# Shaping a nanobody against a bacterial nuclease domain

The target is a Phage-Barnase-EndoU-ColicinE5/D-RelE like nuclease 3 domain-containing protein from Candidatus Buchananbacteria. The sequence may represent just one domain.

Target sequence: MSDEPSEHRLDFLVQNEGIAKGWKVILTNQCLQYHINKYGKNRPELLNNNFIDKDIQEAIENPDYVYPSIKKVFGRIKKRKTIVFYKEKVNRTFILNGKEMKYFVKIVIRRKRGKILDIVTALITPNINEGKLCQPLTKI

Starting binder, a 112-residue nanobody: EVQLVESGGGLVQAGGSLRLSCVASGIIVEDNALAWYRQPPGNERDWVATIQKNMLMFADSVKGRFTVSRDNAKNTLYLQMNSLEPEDTATYYCWDNANKIWGQGTLVTVSS

Modelled complex:
Amino acid sequence: MSDEPSEHRLDFLVQNEGIAKGWKVILTNQCLQYHINKYGKNRPELLNNNFIDKDIQEAIENPDYVYPSIKKVFGRIKKRKTIVFYKEKVNRTFILNGKEMKYFVKIVIRRKRGKILDIVTALITPNINEGKLCQPLTKI
Amino acid sequence: EVQLVESGGGLVQAGGSLRLSCVASGIIVEDNALAWYRQPPGNERDWVATIQKNMLMFADSVKGRFTVSRDNAKNTLYLQMNSLEPEDTATYYCWDNANKIWGQGTLVTVSS
């Protein structure tokens, strides 16, 4: 009997207040392979063996900030369909060019269908660029 | 052939310091993403630190106590461990991400 690989690797639940509370967030094997790992041959966050299981879970289930994905197009602000979750890891050390930086786990999430969201990408970043354009969301 | 050889492990009292070395051949340490991992007795390997170019990242458990550096002339990666605790007892491994190669490990034992 042949087994097909699972479509998704892990499931998480949205804990934030709002319409999406209790909705499932999935990490697919395709996202892991092509979006997280595609540029990840030298991606330091993937060397942390807890990134996929623990760090992503914490960022989705207990984020510090949630932002709409916003892009400027010809001087106008346009909302995208994705939502961005940030979790600061205050006890982690991230040093870039000799400077200590903030260590944010960033997760980009979109609606897939019904009450299911999926992860578009995940990475470590020193900055919250969306916060330069808009206020964080308090409800999803 | 890529090879990584760790050394510098040993027995040390809590509060002490130890420097581990990882000598590489077949790759250039400066050009590659390298990491230190540790495996406590009876447990899985845990990430400790990553170095890539001018970027350093460290796990929560070693914040402020461990540093990573390299000596490009000797093609060697270092892990400087300070303020050691018994919980740091483990076999420490060097990892080359590009070639997916581990070293053989060096044992660090921290006594109380």

Numbering is sequential along each chain, with no antibody scheme. All structures and binding outcomes here are predictions, with no experimental measurements behind them.

The target's site combines helical residues Pro44 and Leu47, strand residues Thr93 to Leu96, Tyr103 and Ile124, and nearby loops. The binder's second complementarity-determining region, CDR2, runs alongside target residues 93 to 97, pairing backbone to backbone. Each mutant is compared with the working design, the best so far.

## 1. Leucine in place of Met57

In CDR2, Met57 rests against target Pro44, Phe94, Tyr103 and Ile124. The mutation is predicted to stabilize the complex and enters the working design.

Leu57 keeps most of these partners, trading target Ile124 for Glu45, while binder Gln52 reaches target Pro44. Leucine may fit this largely hydrophobic patch while giving up less flexibility than methionine.

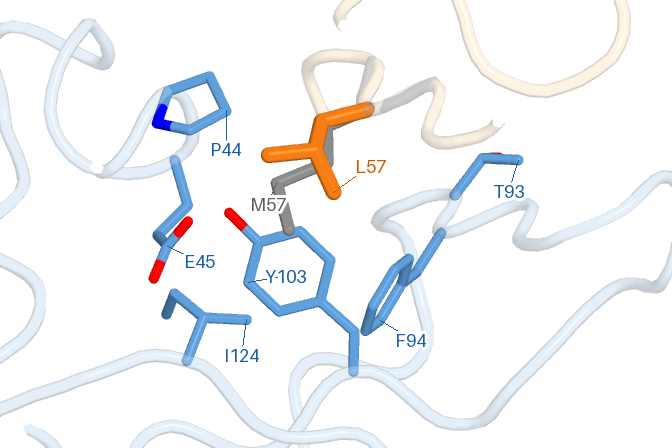
Leucine (orange) in place of Met57 (gray), with target residues in blue, including Pro44, Phe94 and Tyr103. Throughout, dashed lines are the polar contacts of just the one model drawn; the text goes by what most predictions agree on, which may be fewer bonds.

## 2. Leucine in place of Met55

Met55, also in CDR2, touches target Pro44 and Phe94. With leucine, the binder's modelled hold is about the same, so methionine stays.

Leu55 additionally reaches target Leu96, but an extra contact need not bring a gain.

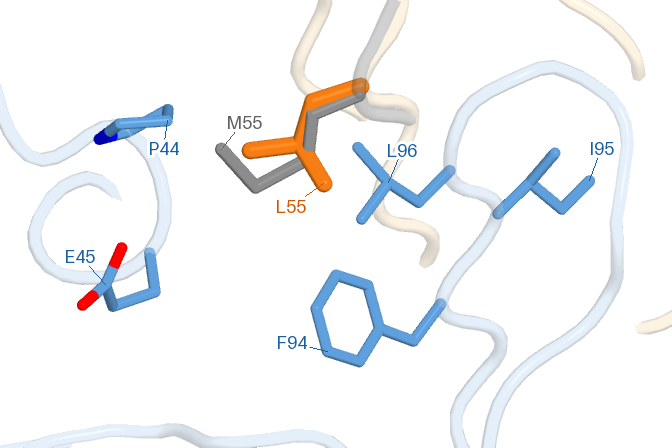
Leucine in place of Met55, near target Pro44, Phe94 and Leu96.

## 3. Threonine in place of Phe58

Phe58 of CDR2 lies against target Thr93, and their backbones hydrogen-bond. The threonine mutant is a keeper, predicted to bind better.

Thr58 preserves these contacts and adds a side-chain hydrogen bond to Thr93, a likely source of the gain. Binder Met55 now touches target Leu96 and binder Leu57 reaches target Ile124, while binder Gln52 leaves target Pro44.

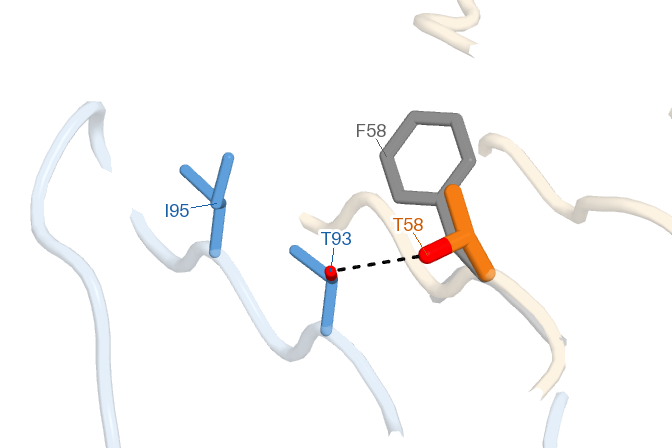
Threonine in place of Phe58, near target Thr93 and Ile95.

## 4. Asparagine in place of Leu57

Leu57 now sits against target Pro44, Phe94, Tyr103 and Ile124. On this prediction, asparagine would make binding far weaker, so leucine remains.

The mutant cannot be placed reliably on the target. Asparagine is close to leucine in size, which suggests that its polarity suits the patch poorly.

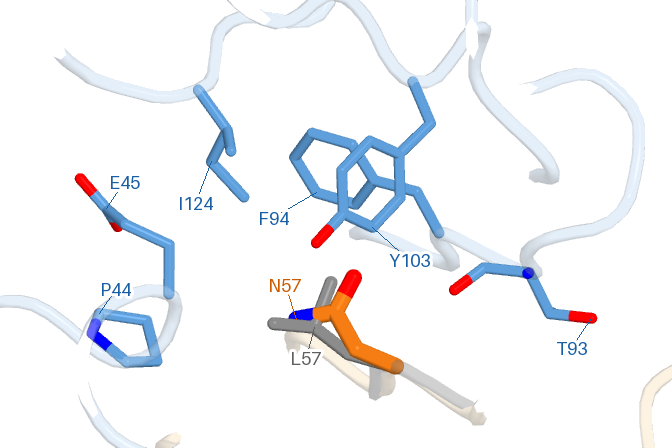
Asparagine in place of Leu57, laid onto the earlier design's pose beside target Pro44, Phe94, Tyr103 and Ile124.

## 5. Arginine in place of Leu57

The mutation puts a long, positive side chain where leucine meets the patch around target Phe94. The computed outcome is a greatly destabilized complex, and arginine is rejected.

Arg57 forms a salt bridge with target Glu45 and hydrogen-bonds to the backbone of target Asn42, but loses Pro44 and Ile124. In the binder's framework, Tyr37 and Trp47 lose their contacts with target Leu47, and Arg45 its bond to target Asn49. The binder apparently shifts, at a cost the new bonds do not repay.

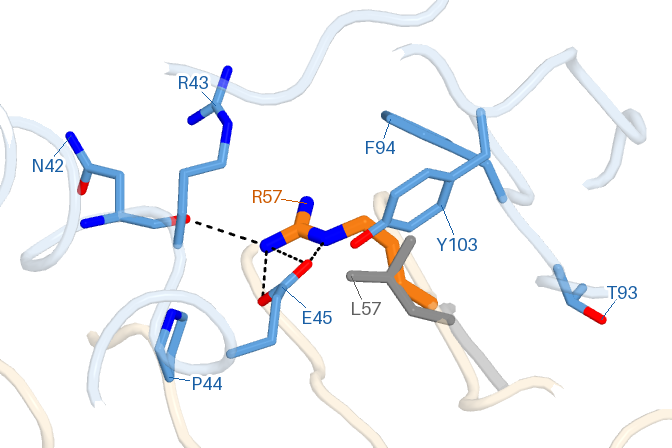
Arginine in place of Leu57, near target Asn42, Glu45, Phe94 and Tyr103.

## 6. Aspartate in place of Leu57

Here a short, negative side chain replaces the leucine facing that same patch. With aspartate, the predicted hold loosens, and the working design stands.

Asp57 touches target Phe94, forms a salt bridge with Arg92 and hydrogen-bonds to Tyr103. Losing target Pro44 and Ile124, along with the backbone bond between binder Thr58 and target Thr93, probably outweighs these interactions.

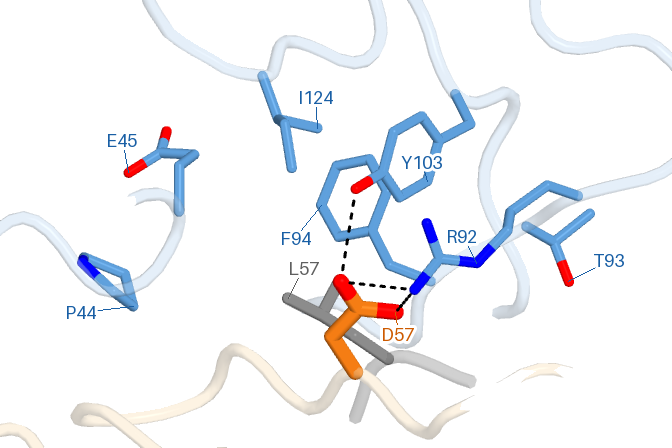
Aspartate in place of Leu57, near target Arg92, Phe94 and Tyr103.

## 7. Glutamine in place of Leu57

Glutamine offers a neutral amide where leucine touches target Pro44, Phe94, Tyr103 and Ile124. This mutant is dropped, as it is expected to bind worse.

Gln57 retains only the aromatic partners, although binder Trp47 gains contact with target Arg92. Poorer hydrophobic coverage is the likely cost.

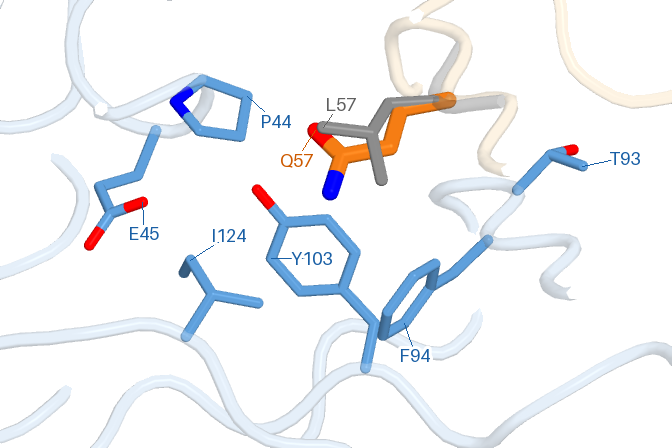
Glutamine in place of Leu57, near target Pro44, Phe94, Tyr103 and Ile124.

## 8. Leucine in place of Met55, alongside Thr58

In the current working design, Met55 touches target Pro44, Phe94 and Leu96. On this prediction, leucine would make binding stronger, and it is carried forward.

Leu55 has the same partners, so contacts alone do not explain the gain. The mutation made little difference alongside Phe58, suggesting that its value depends on the rest of CDR2.

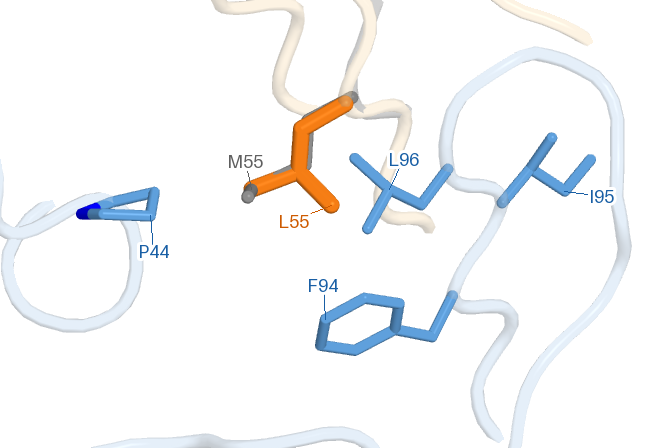
Leucine in place of Met55, near target Pro44, Phe94, Ile95 and Leu96.

## 9. Threonine in place of Ile28

Ile28 lies in CDR1 and makes no lasting contact with the target. The mutation leaves the modelled complex about as stable as before and is not adopted.

Thr28 finds no regular partner either, which probably explains the indifference.

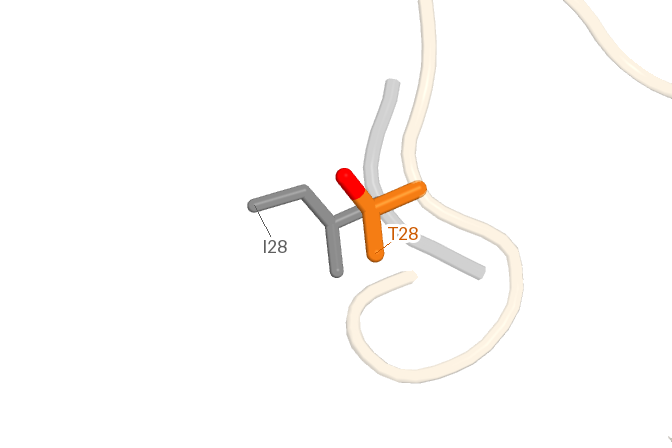
Threonine in place of Ile28, with no target residue close enough to draw.

## 10. Serine in place of Asn32

Asn32, another CDR1 residue, also lacks a consistent target partner. With serine, the predicted hold is essentially unchanged, and asparagine stays.

Ser32 likewise stays out of the interface, where a change between small polar residues would otherwise be more likely to matter.

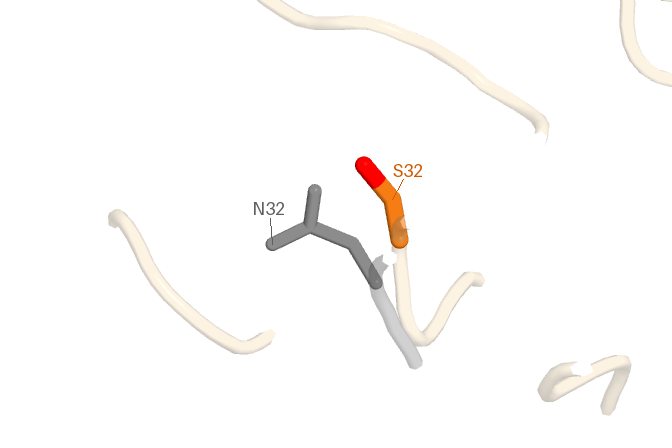
Serine in place of Asn32, with no target residue near enough to show.

## 11. Tryptophan in place of Thr58

Thr58 hydrogen-bonds to target Thr93 through both backbone and side chain. The tryptophan mutant is one to drop, with far worse predicted binding.

No dependable bound arrangement emerges. Tryptophan removes the hydroxyl, and its bulk may obstruct the backbone pairing.

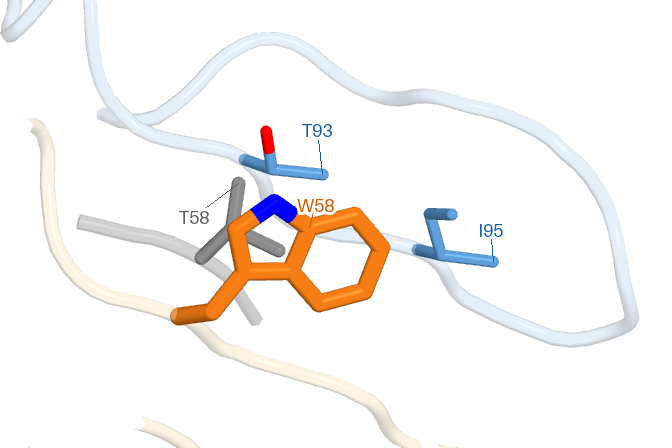
Tryptophan in place of Thr58, with target Thr93 and Ile95.

## 12. Isoleucine in place of Leu56

Leu56 of CDR2 leans on target Ile95 and shares a backbone hydrogen bond with it. Isoleucine is predicted to make binding much weaker, so leucine is retained.

Ile56 keeps the bond but loses the packing, and binder Asp60 loses its salt bridge to target Arg92. Both side chains are hydrophobic and equal in size, so branching closer to the backbone probably spoils the fit.

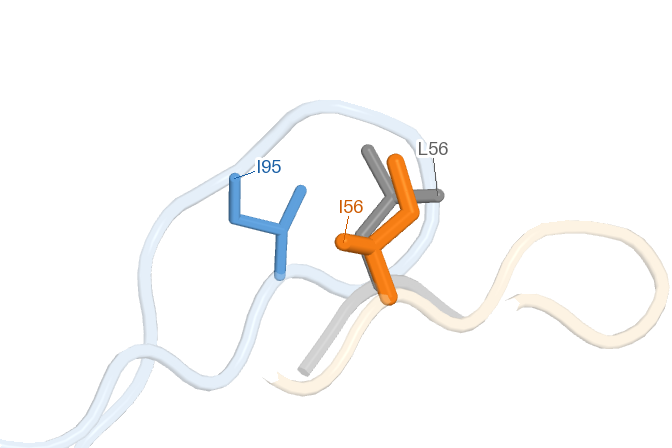
Isoleucine in place of Leu56, beside target Ile95.

## 13. Leucine in place of Asn54

Asn54 of CDR2 touches target Asn97, hydrogen-bonding through both backbone and side chain. The mutation sharply destabilizes the computed complex and is discarded.

Leu54 preserves the packing and backbone bond, but its side chain cannot hydrogen-bond. That loss likely accounts for the decline.

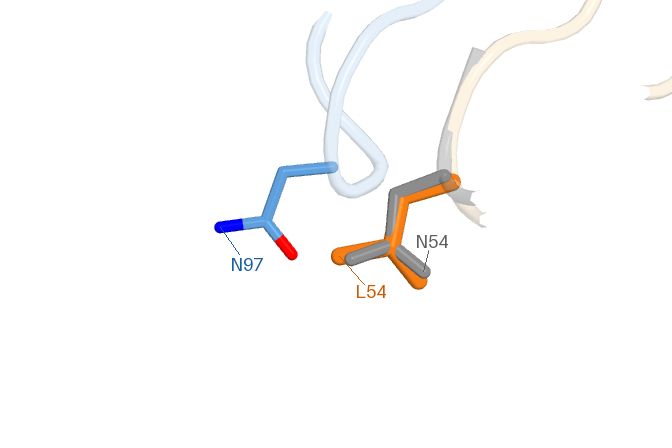
Leucine in place of Asn54, beside target Asn97.

## 14. Aspartate in place of Thr58

Aspartate brings a negative charge where threonine touches and hydrogen-bonds to target Thr93. With it, the modelled hold loosens greatly, so threonine stays.

Asp58 has no persistent target contact. Binder Leu57 also loses target Tyr103, and framework contacts with target Asn49 and Asn91 are reduced. Polarity alone seems insufficient, perhaps because a carboxylate cannot donate a hydrogen bond and is costly to strip of water.

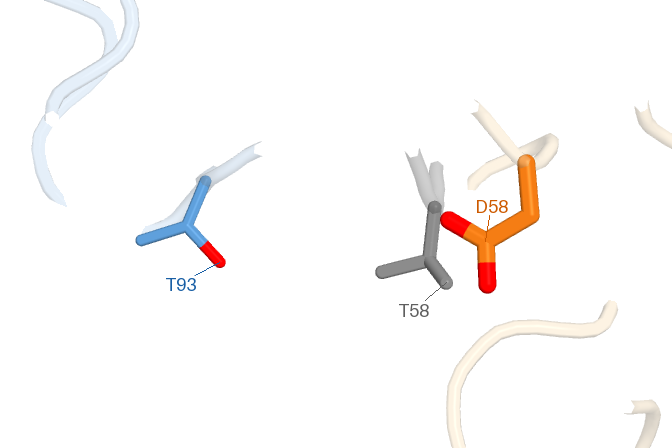
Aspartate in place of Thr58, with target Thr93.

## 15. Serine in place of Leu57

Serine puts a small hydroxyl side chain where leucine meets target Pro44, Phe94, Tyr103 and Ile124. The mutant is dropped, being predicted to bind far worse.

Its position on the target is too uncertain to assign contacts. Serine is presumably too small and polar to cover the patch.

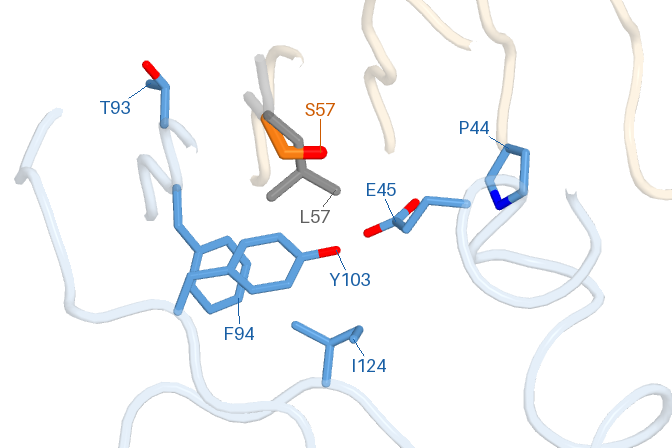
Serine in place of Leu57, with target Pro44, Phe94, Tyr103 and Ile124.

## What this target wants from a binder

The best design is mutant 8, with leucine in place of both Met55 and Met57 and threonine in place of Phe58. Its interface is confidently modelled, and it is predicted to bind far better than the starting binder.

Final sequence: EVQLVESGGGLVQAGGSLRLSCVASGIIVEDNALAWYRQPPGNERDWVATIQKNLLLTADSVKGRFTVSRDNAKNTLYLQMNSLEPEDTATYYCWDNANKIWGQGTLVTVSS

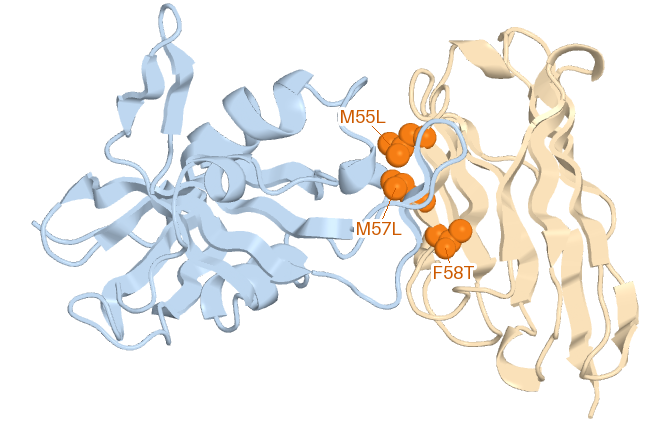
The whole final complex, with the target pale blue, the binder pale orange and side chains that differ from the start as orange spheres.

The predictions favor a CDR2 paired with the target's backbone through binder positions 54, 56 and 58. Each prefers a particular side chain: asparagine at 54 to bond with target Asn97, leucine at 56 to lie against target Ile95, and threonine at 58 to bond with target Thr93. Between them, leucines at 55 and 57 cover the hydrophobic surface around target Pro44 and Phe94.

Around this core, binder Tyr37, Arg45, Trp47, Thr50 and Asn97 meet target residues 47 to 49, while binder Asp60 and Lys63 meet target residues 90 to 92. These positions are not mutated, so their preferences are untested. The CDR1 mutations at 28 and 32 make little predicted difference.

The predictions argue against polar or charged residues at binder position 57, even when they form salt bridges. They also disfavor large aromatics or aspartate at 58, isoleucine at 56, and loss of the hydrogen-bonding side chain at 54.